# Side-chain preferences of a minibinder against a Mesorhizobium YbhB/YbcL protein

The target was a Raf kinase inhibitor-like protein of the YbhB/YbcL family, from an unclassified Mesorhizobium.

Its sequence, possibly a single domain of the protein, was: MAFTLTSPAFQNGQPIPDRHARRGDNLSPFLEWSDPPPGTRSYVLVMEDTDAPSQASRHWVVYDIGGDRRHLAEGRSSKARTEDLPHGFNDFGNLHYDGPDLHPGYKPHTYRFRLAALGIANLPIGPEPDALVVWQAARENMLGEAELIGTYG

The starting design was a 68-residue minibinder: NNSSSSGFTEEDLRDIFEYFARLRLEEGAKLDVEALFAKFLEYLKGYDVDKMSYEDLHQLIQEFLASQ

The site on the target combined strand residues, including Glu32, His71, Ala73 and Glu74, with loop residues such as Pro8, Phe30 and Arg70, and with Arg19 from a helix. The binder faced it with helices 1 and 3. All structures and all effects on binding described here were predicted by computation, and none was measured. Each candidate was made from, and compared with, the best design up to that point, called the current lead.

## Helices 1 and 3 in and around the site

The first candidate carried p.Tyr19His in helix 1, where the tyrosine lay against target Pro8, Phe30 and Glu74. Computed binding went down, and no reliable bound arrangement emerged. Histidine is smaller and more polar than tyrosine, so it probably covered the nonpolar proline and phenylalanine rings less well.

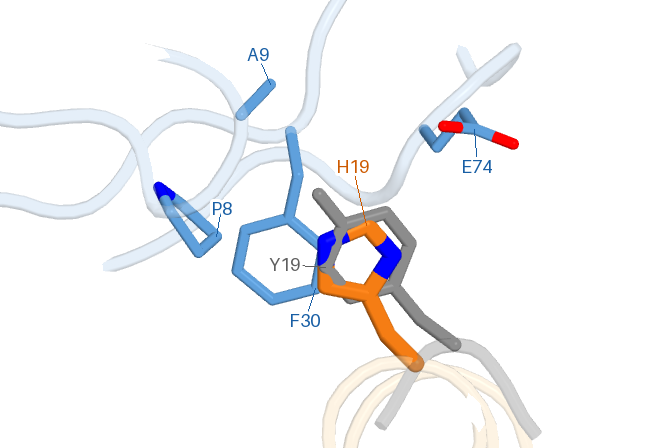
The mutation p.Tyr19His, with the old side chain in gray, the new one in orange, and target Pro8, Phe30 and Glu74 in blue. Only one of the repeated predictions is pictured each time, with dashes for its possible hydrogen bonds; the description keeps to bonds found in a majority of the models.

In helix 3, p.Tyr54Trp replaced a tyrosine that touched target Phe30, Glu32, Arg70 and His71 and hydrogen-bonded to Glu32. Computed binding stayed about level. Tryptophan reproduced these contacts, while helix 1 lost some of its own, with target Arg69, Ala73 and Phe30. The larger ring apparently fitted without offering a net advantage.

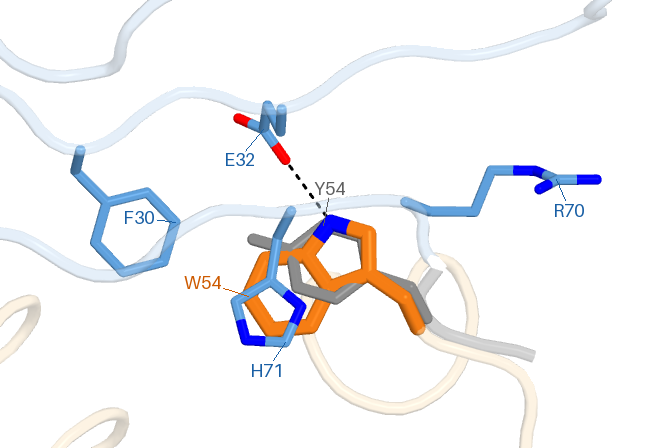
The mutation p.Tyr54Trp beside target Phe30, Glu32, Arg70 and His71.

The mutation p.Glu11Tyr altered a helix 1 glutamate that only grazed target Arg81. It lowered computed binding, and the binder could not be placed with confidence. So slight an original contact did not explain the loss.

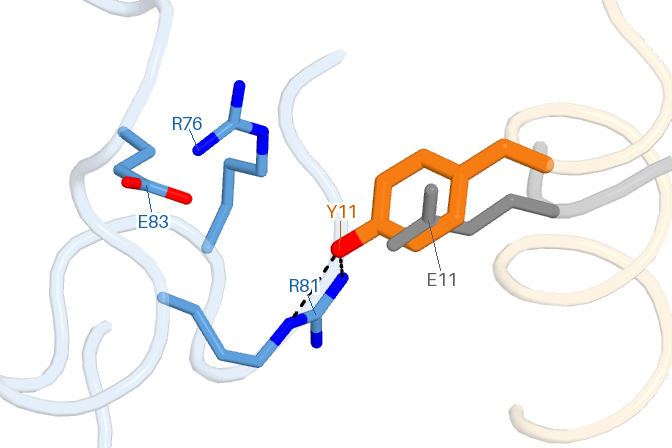
The mutation p.Glu11Tyr with target Arg76, Arg81 and Glu83.

Binder His58, in helix 3, had only marginal contact with target Glu32 before the mutation p.His58Asn. There was little change in computed binding. Asparagine hydrogen-bonded to Glu32, and the binder shifted so that its Asp15 engaged target His71 and its Glu26 paired with target Arg19. Losses elsewhere, including the salt bridge from binder Asp12 to target Arg69, may have offset these gains.

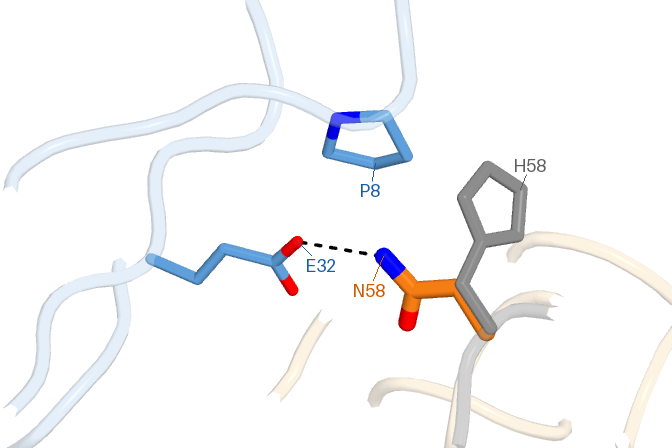
The mutation p.His58Asn near target Pro8 and Glu32, with the old binder laid onto the new pose.

The same lightly engaged histidine gave way to a larger ring in p.His58Tyr. Again computed binding held roughly steady. Tyrosine rested on target Pro8 and Glu32 and hydrogen-bonded to the latter, with a similar shift and a similar exchange of helix 1 contacts. The position seemed to accept neutral hydrogen-bond donors of quite different sizes.

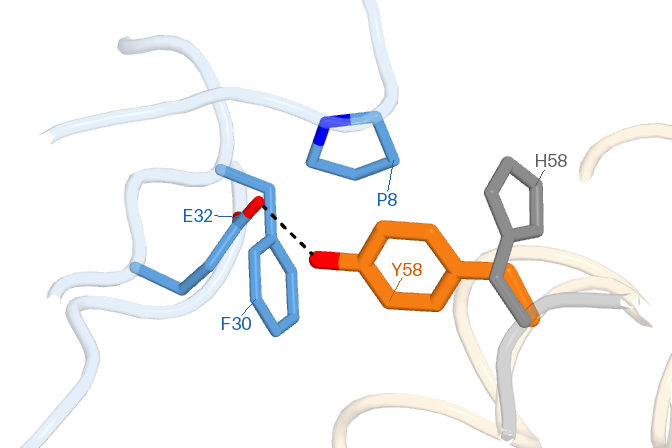
The mutation p.His58Tyr near target Pro8, Phe30 and Glu32, with the old binder laid onto the new pose.

The candidate p.Asp12Leu + p.Tyr19Arg replaced both the aspartate that paired with target Arg69 and touched His71, and the tyrosine on target Pro8, Phe30 and Glu74. Computed binding fell sharply, leaving no trustworthy model of the complex. Removing a salt bridge and putting a flexible, charged chain on a largely nonpolar patch could each have contributed.

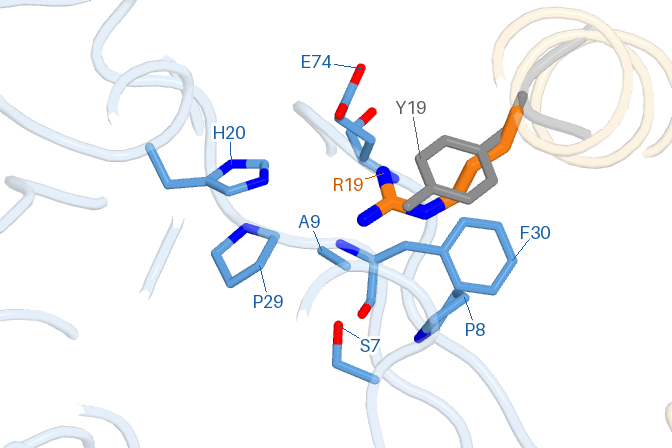
The mutation p.Tyr19Arg near target Pro8, Phe30 and Glu74, with the variant laid onto the earlier pose.

With p.Tyr54Glu, an acid replaced the ring that contacted target Phe30, Glu32, Arg70 and His71. Computed binding was largely unaffected. The glutamate touched only Glu32, despite their like charges, and the binder moved so that its Asp12 and Asp15 hydrogen-bonded to target His71. Those bonds may have compensated, and the ring appeared dispensable in this background.

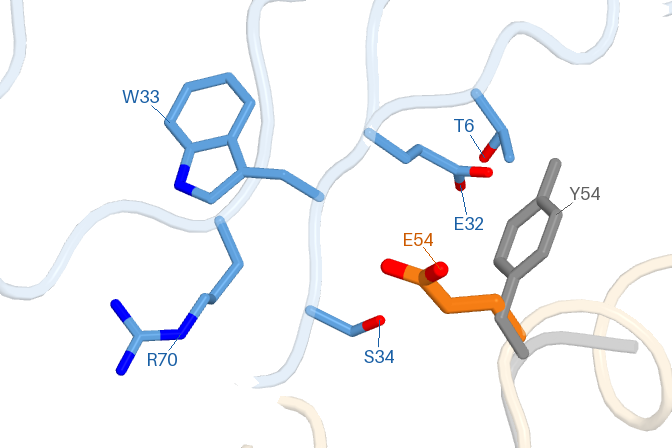
The mutation p.Tyr54Glu near target Glu32, Trp33 and Arg70, with the old binder laid onto the new pose.

In p.Arg22Glu + p.Tyr54Val, that tyrosine changed together with a helix 1 arginine that formed a salt bridge with target Glu74 and lay near target Arg19. A large drop in computed binding followed, and the binder's placement became uncertain. Glutamate may have repelled Glu74, while valine is short and poorly suited to helices, but their effects could not be separated. The starting design remained the current lead.

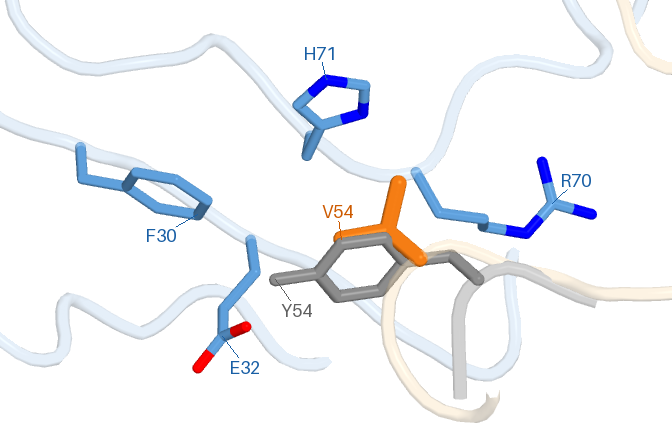
The mutation p.Tyr54Val near target Phe30, Glu32, Arg70 and His71, with the variant laid onto the earlier pose.

## Helix 1 along target His71, Phe30 and Glu74

The mutation p.Ile16Phe changed an isoleucine that sat against target Phe30 and His71. Computed binding went up substantially, and this candidate became the current lead. Phenylalanine kept the same partners, and its broad, flat ring probably matched theirs better than a branched chain had.

The binder also shifted: its Asp15 hydrogen-bonded to target His71 and its Glu26 paired with target Arg19, while its Asp12 lost target Arg69 and its Phe20 left target Pro8 and Phe30. Similar rearrangements had accompanied the position 58 mutations without benefit, which pointed to the new ring itself as the source of the gain.

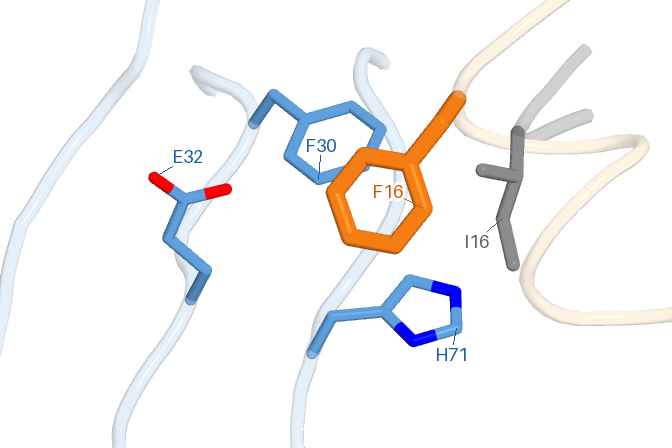
The mutation p.Ile16Phe with target Phe30, Glu32 and His71.

In this lead, binder Arg22 only brushed target Arg19 and Glu74, and p.Arg22Lys exchanged it for another basic residue. Computed binding rose, and the lysine was carried forward with Phe16. It formed a salt bridge with Glu74, although it also lay near the positive Arg19. Its compact charged tip may have reached the glutamate more easily in the shifted arrangement.

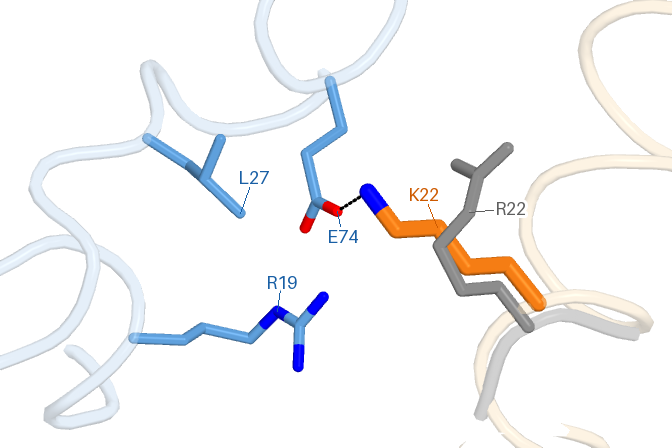
The mutation p.Arg22Lys with target Arg19, Leu27 and Glu74.

The candidate p.Asp15Tyr + p.Glu26Gln altered the aspartate hydrogen-bonded to target His71 and the glutamate paired with target Arg19. Computed binding went down steeply, and no dependable pose was found. Tyrosine may have been too bulky to preserve the hydrogen bond, and neutral glutamine cannot form a salt bridge. Either or both could have been responsible.

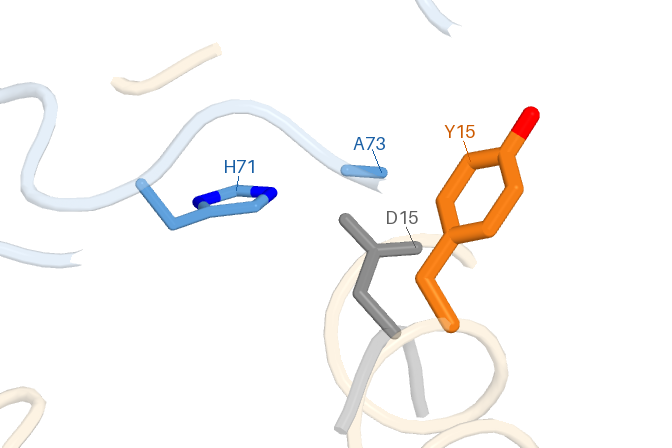
The mutation p.Asp15Tyr with target His71 and Ala73.

Binder Tyr19 still covered target Pro8, Phe30 and Glu74 when p.Tyr19Asp was introduced. The result was a large fall in computed binding, with no convincing bound structure. A short acid would be expected to leave the nonpolar rings uncovered and to repel Glu74, consistent with this position needing a large, neutral aromatic group.

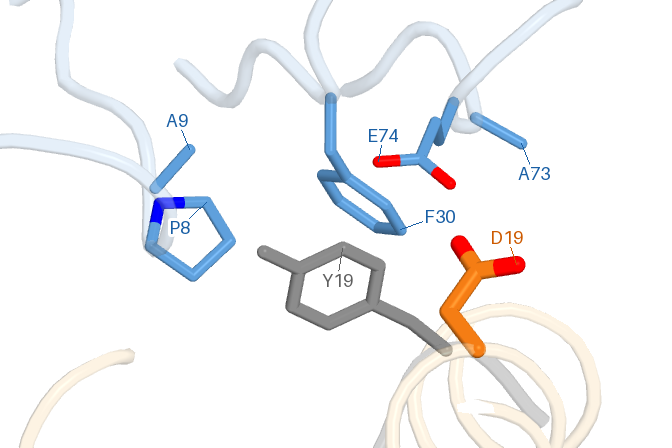
The mutation p.Tyr19Asp near target Pro8, Phe30 and Glu74, with the variant laid onto the earlier pose.

## Helix 3 opposite target Glu32

The candidate p.Tyr54Phe + p.His58Asp changed residues one helical turn apart. In the current lead, Tyr54 lay on target Glu32 and Trp33 and hydrogen-bonded to the target backbone at Trp33 and Arg70, while His58 touched target Pro8 and hydrogen-bonded to Glu32. Computed binding dropped markedly. Phenylalanine contacted target Glu32, Trp33, Ser34 and Arg70 but had no hydroxyl for the backbone bonds, and aspartate brought a negative charge close to Glu32. The combined loss of hydrogen bonds was a plausible cause. Neither mutation could be blamed alone, particularly as the starting design had tolerated an acid in place of Tyr54.

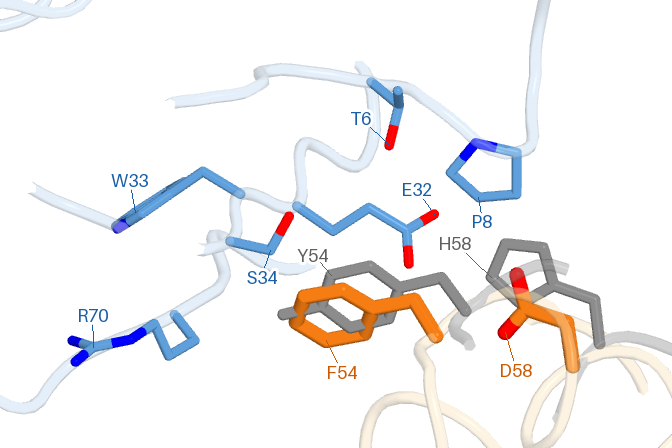
The mutations p.Tyr54Phe + p.His58Asp with target Pro8, Glu32, Trp33, Ser34 and Arg70.

## The periphery and the helix 1 face

Neither residue replaced in p.Ser3Asn + p.Asp56Glu, one in the N-terminal loop and one in helix 3, was in stable contact with the target. Computed binding went up, and both mutations joined the current lead. The new side chains made no lasting contact either, so the interface offered no explanation. Glutamate generally favors helices more than aspartate does, but its contribution was not isolated.

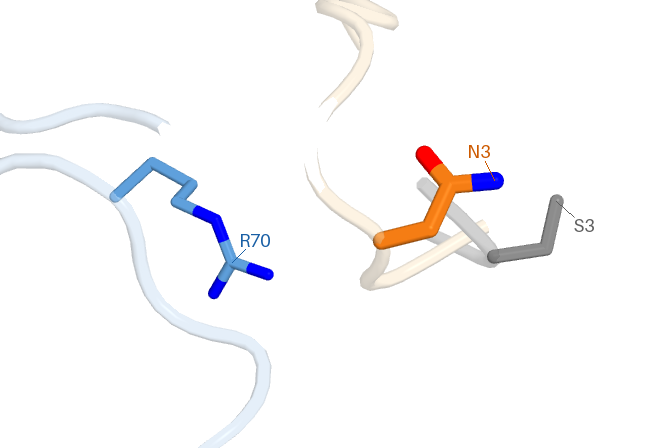
The mutation p.Ser3Asn and target Arg70, with the old binder laid onto the new pose.

In helix 1, p.Asp12Glu + p.Leu23Tyr changed an aspartate resting on target His71 and a leucine that scarcely reached target Arg19. This pair sent computed binding far down. Glutamate still touched His71 and tyrosine found no steady partner, but binder Phe16 lost its contact with His71. Disturbed ring packing may have mattered, though it was unclear which mutation caused it.

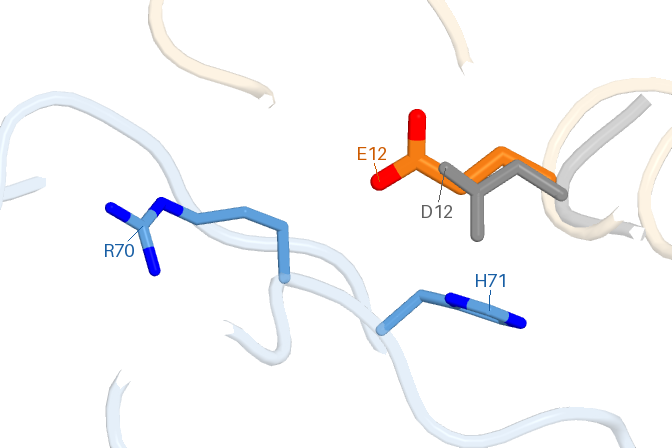
The mutation p.Asp12Glu with target Arg70 and His71.

The candidate p.Asn2Asp + p.Tyr19His altered a loop asparagine in glancing contact with target Asp68 and Arg70, along with the tyrosine on target Pro8, Phe30 and Glu74. Computed binding declined greatly, and the complex could not be modelled reliably. Histidine alone had been unfavorable in the starting design, making it the likelier cause, although a contribution from the aspartate could not be excluded.

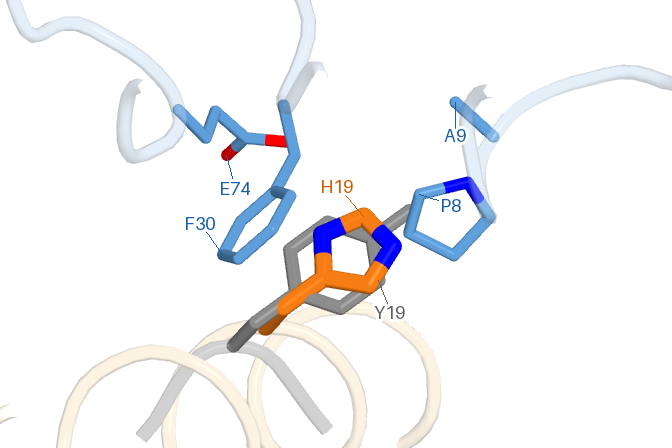
The mutation p.Tyr19His with target Pro8, Ala9, Phe30 and Glu74.

## The interface as a whole

The best design carried p.Ser3Asn + p.Ile16Phe + p.Arg22Lys + p.Asp56Glu. Its computed binding was far above that of the starting design, and its interface was predicted with confidence.

Its sequence was: NNNSSSGFTEEDLRDFFEYFAKLRLEEGAKLDVEALFAKFLEYLKGYDVDKMSYEELHQLIQEFLASQ

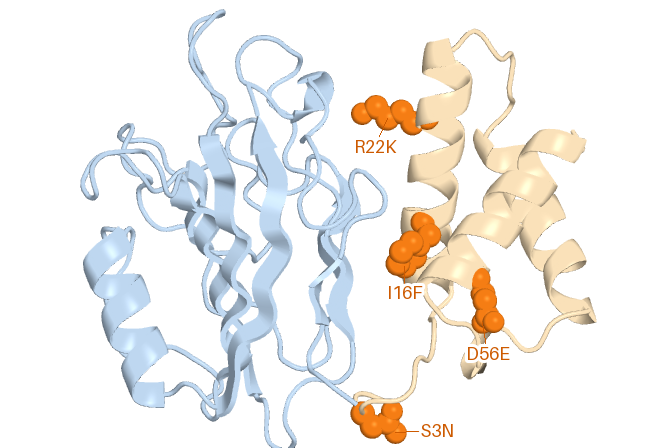
The final complex, with the target in pale blue, the binder in pale orange, and side chains differing from the start as orange spheres.

The predictions favored an aromatic center on binder helix 1, with phenylalanine at position 16 against target Phe30 and His71, and tyrosine at position 19 over target Pro8, Phe30 and Glu74. Around it, the preferred design placed short acids at positions 12 and 15 beside target His71, lysine at 22 opposite target Glu74, and glutamate at 26 opposite target Arg19. Support for these acids was less direct, since they were changed only in paired mutations.

On helix 3, Tyr54 bonded to the target backbone and His58 to target Glu32. Each had tolerated single replacements in the starting design, and neutral hydrogen-bond donors appeared a safe choice for both. The predictions argued against smaller or charged residues at position 19 and against tyrosine at 11. On the evidence of paired mutations, they also discouraged reversing the charge at 22, removing the acids at 15 and 26 together, giving up the hydrogen bonds of 54 and 58 together, and making changes that drew binder Phe16 away from target His71.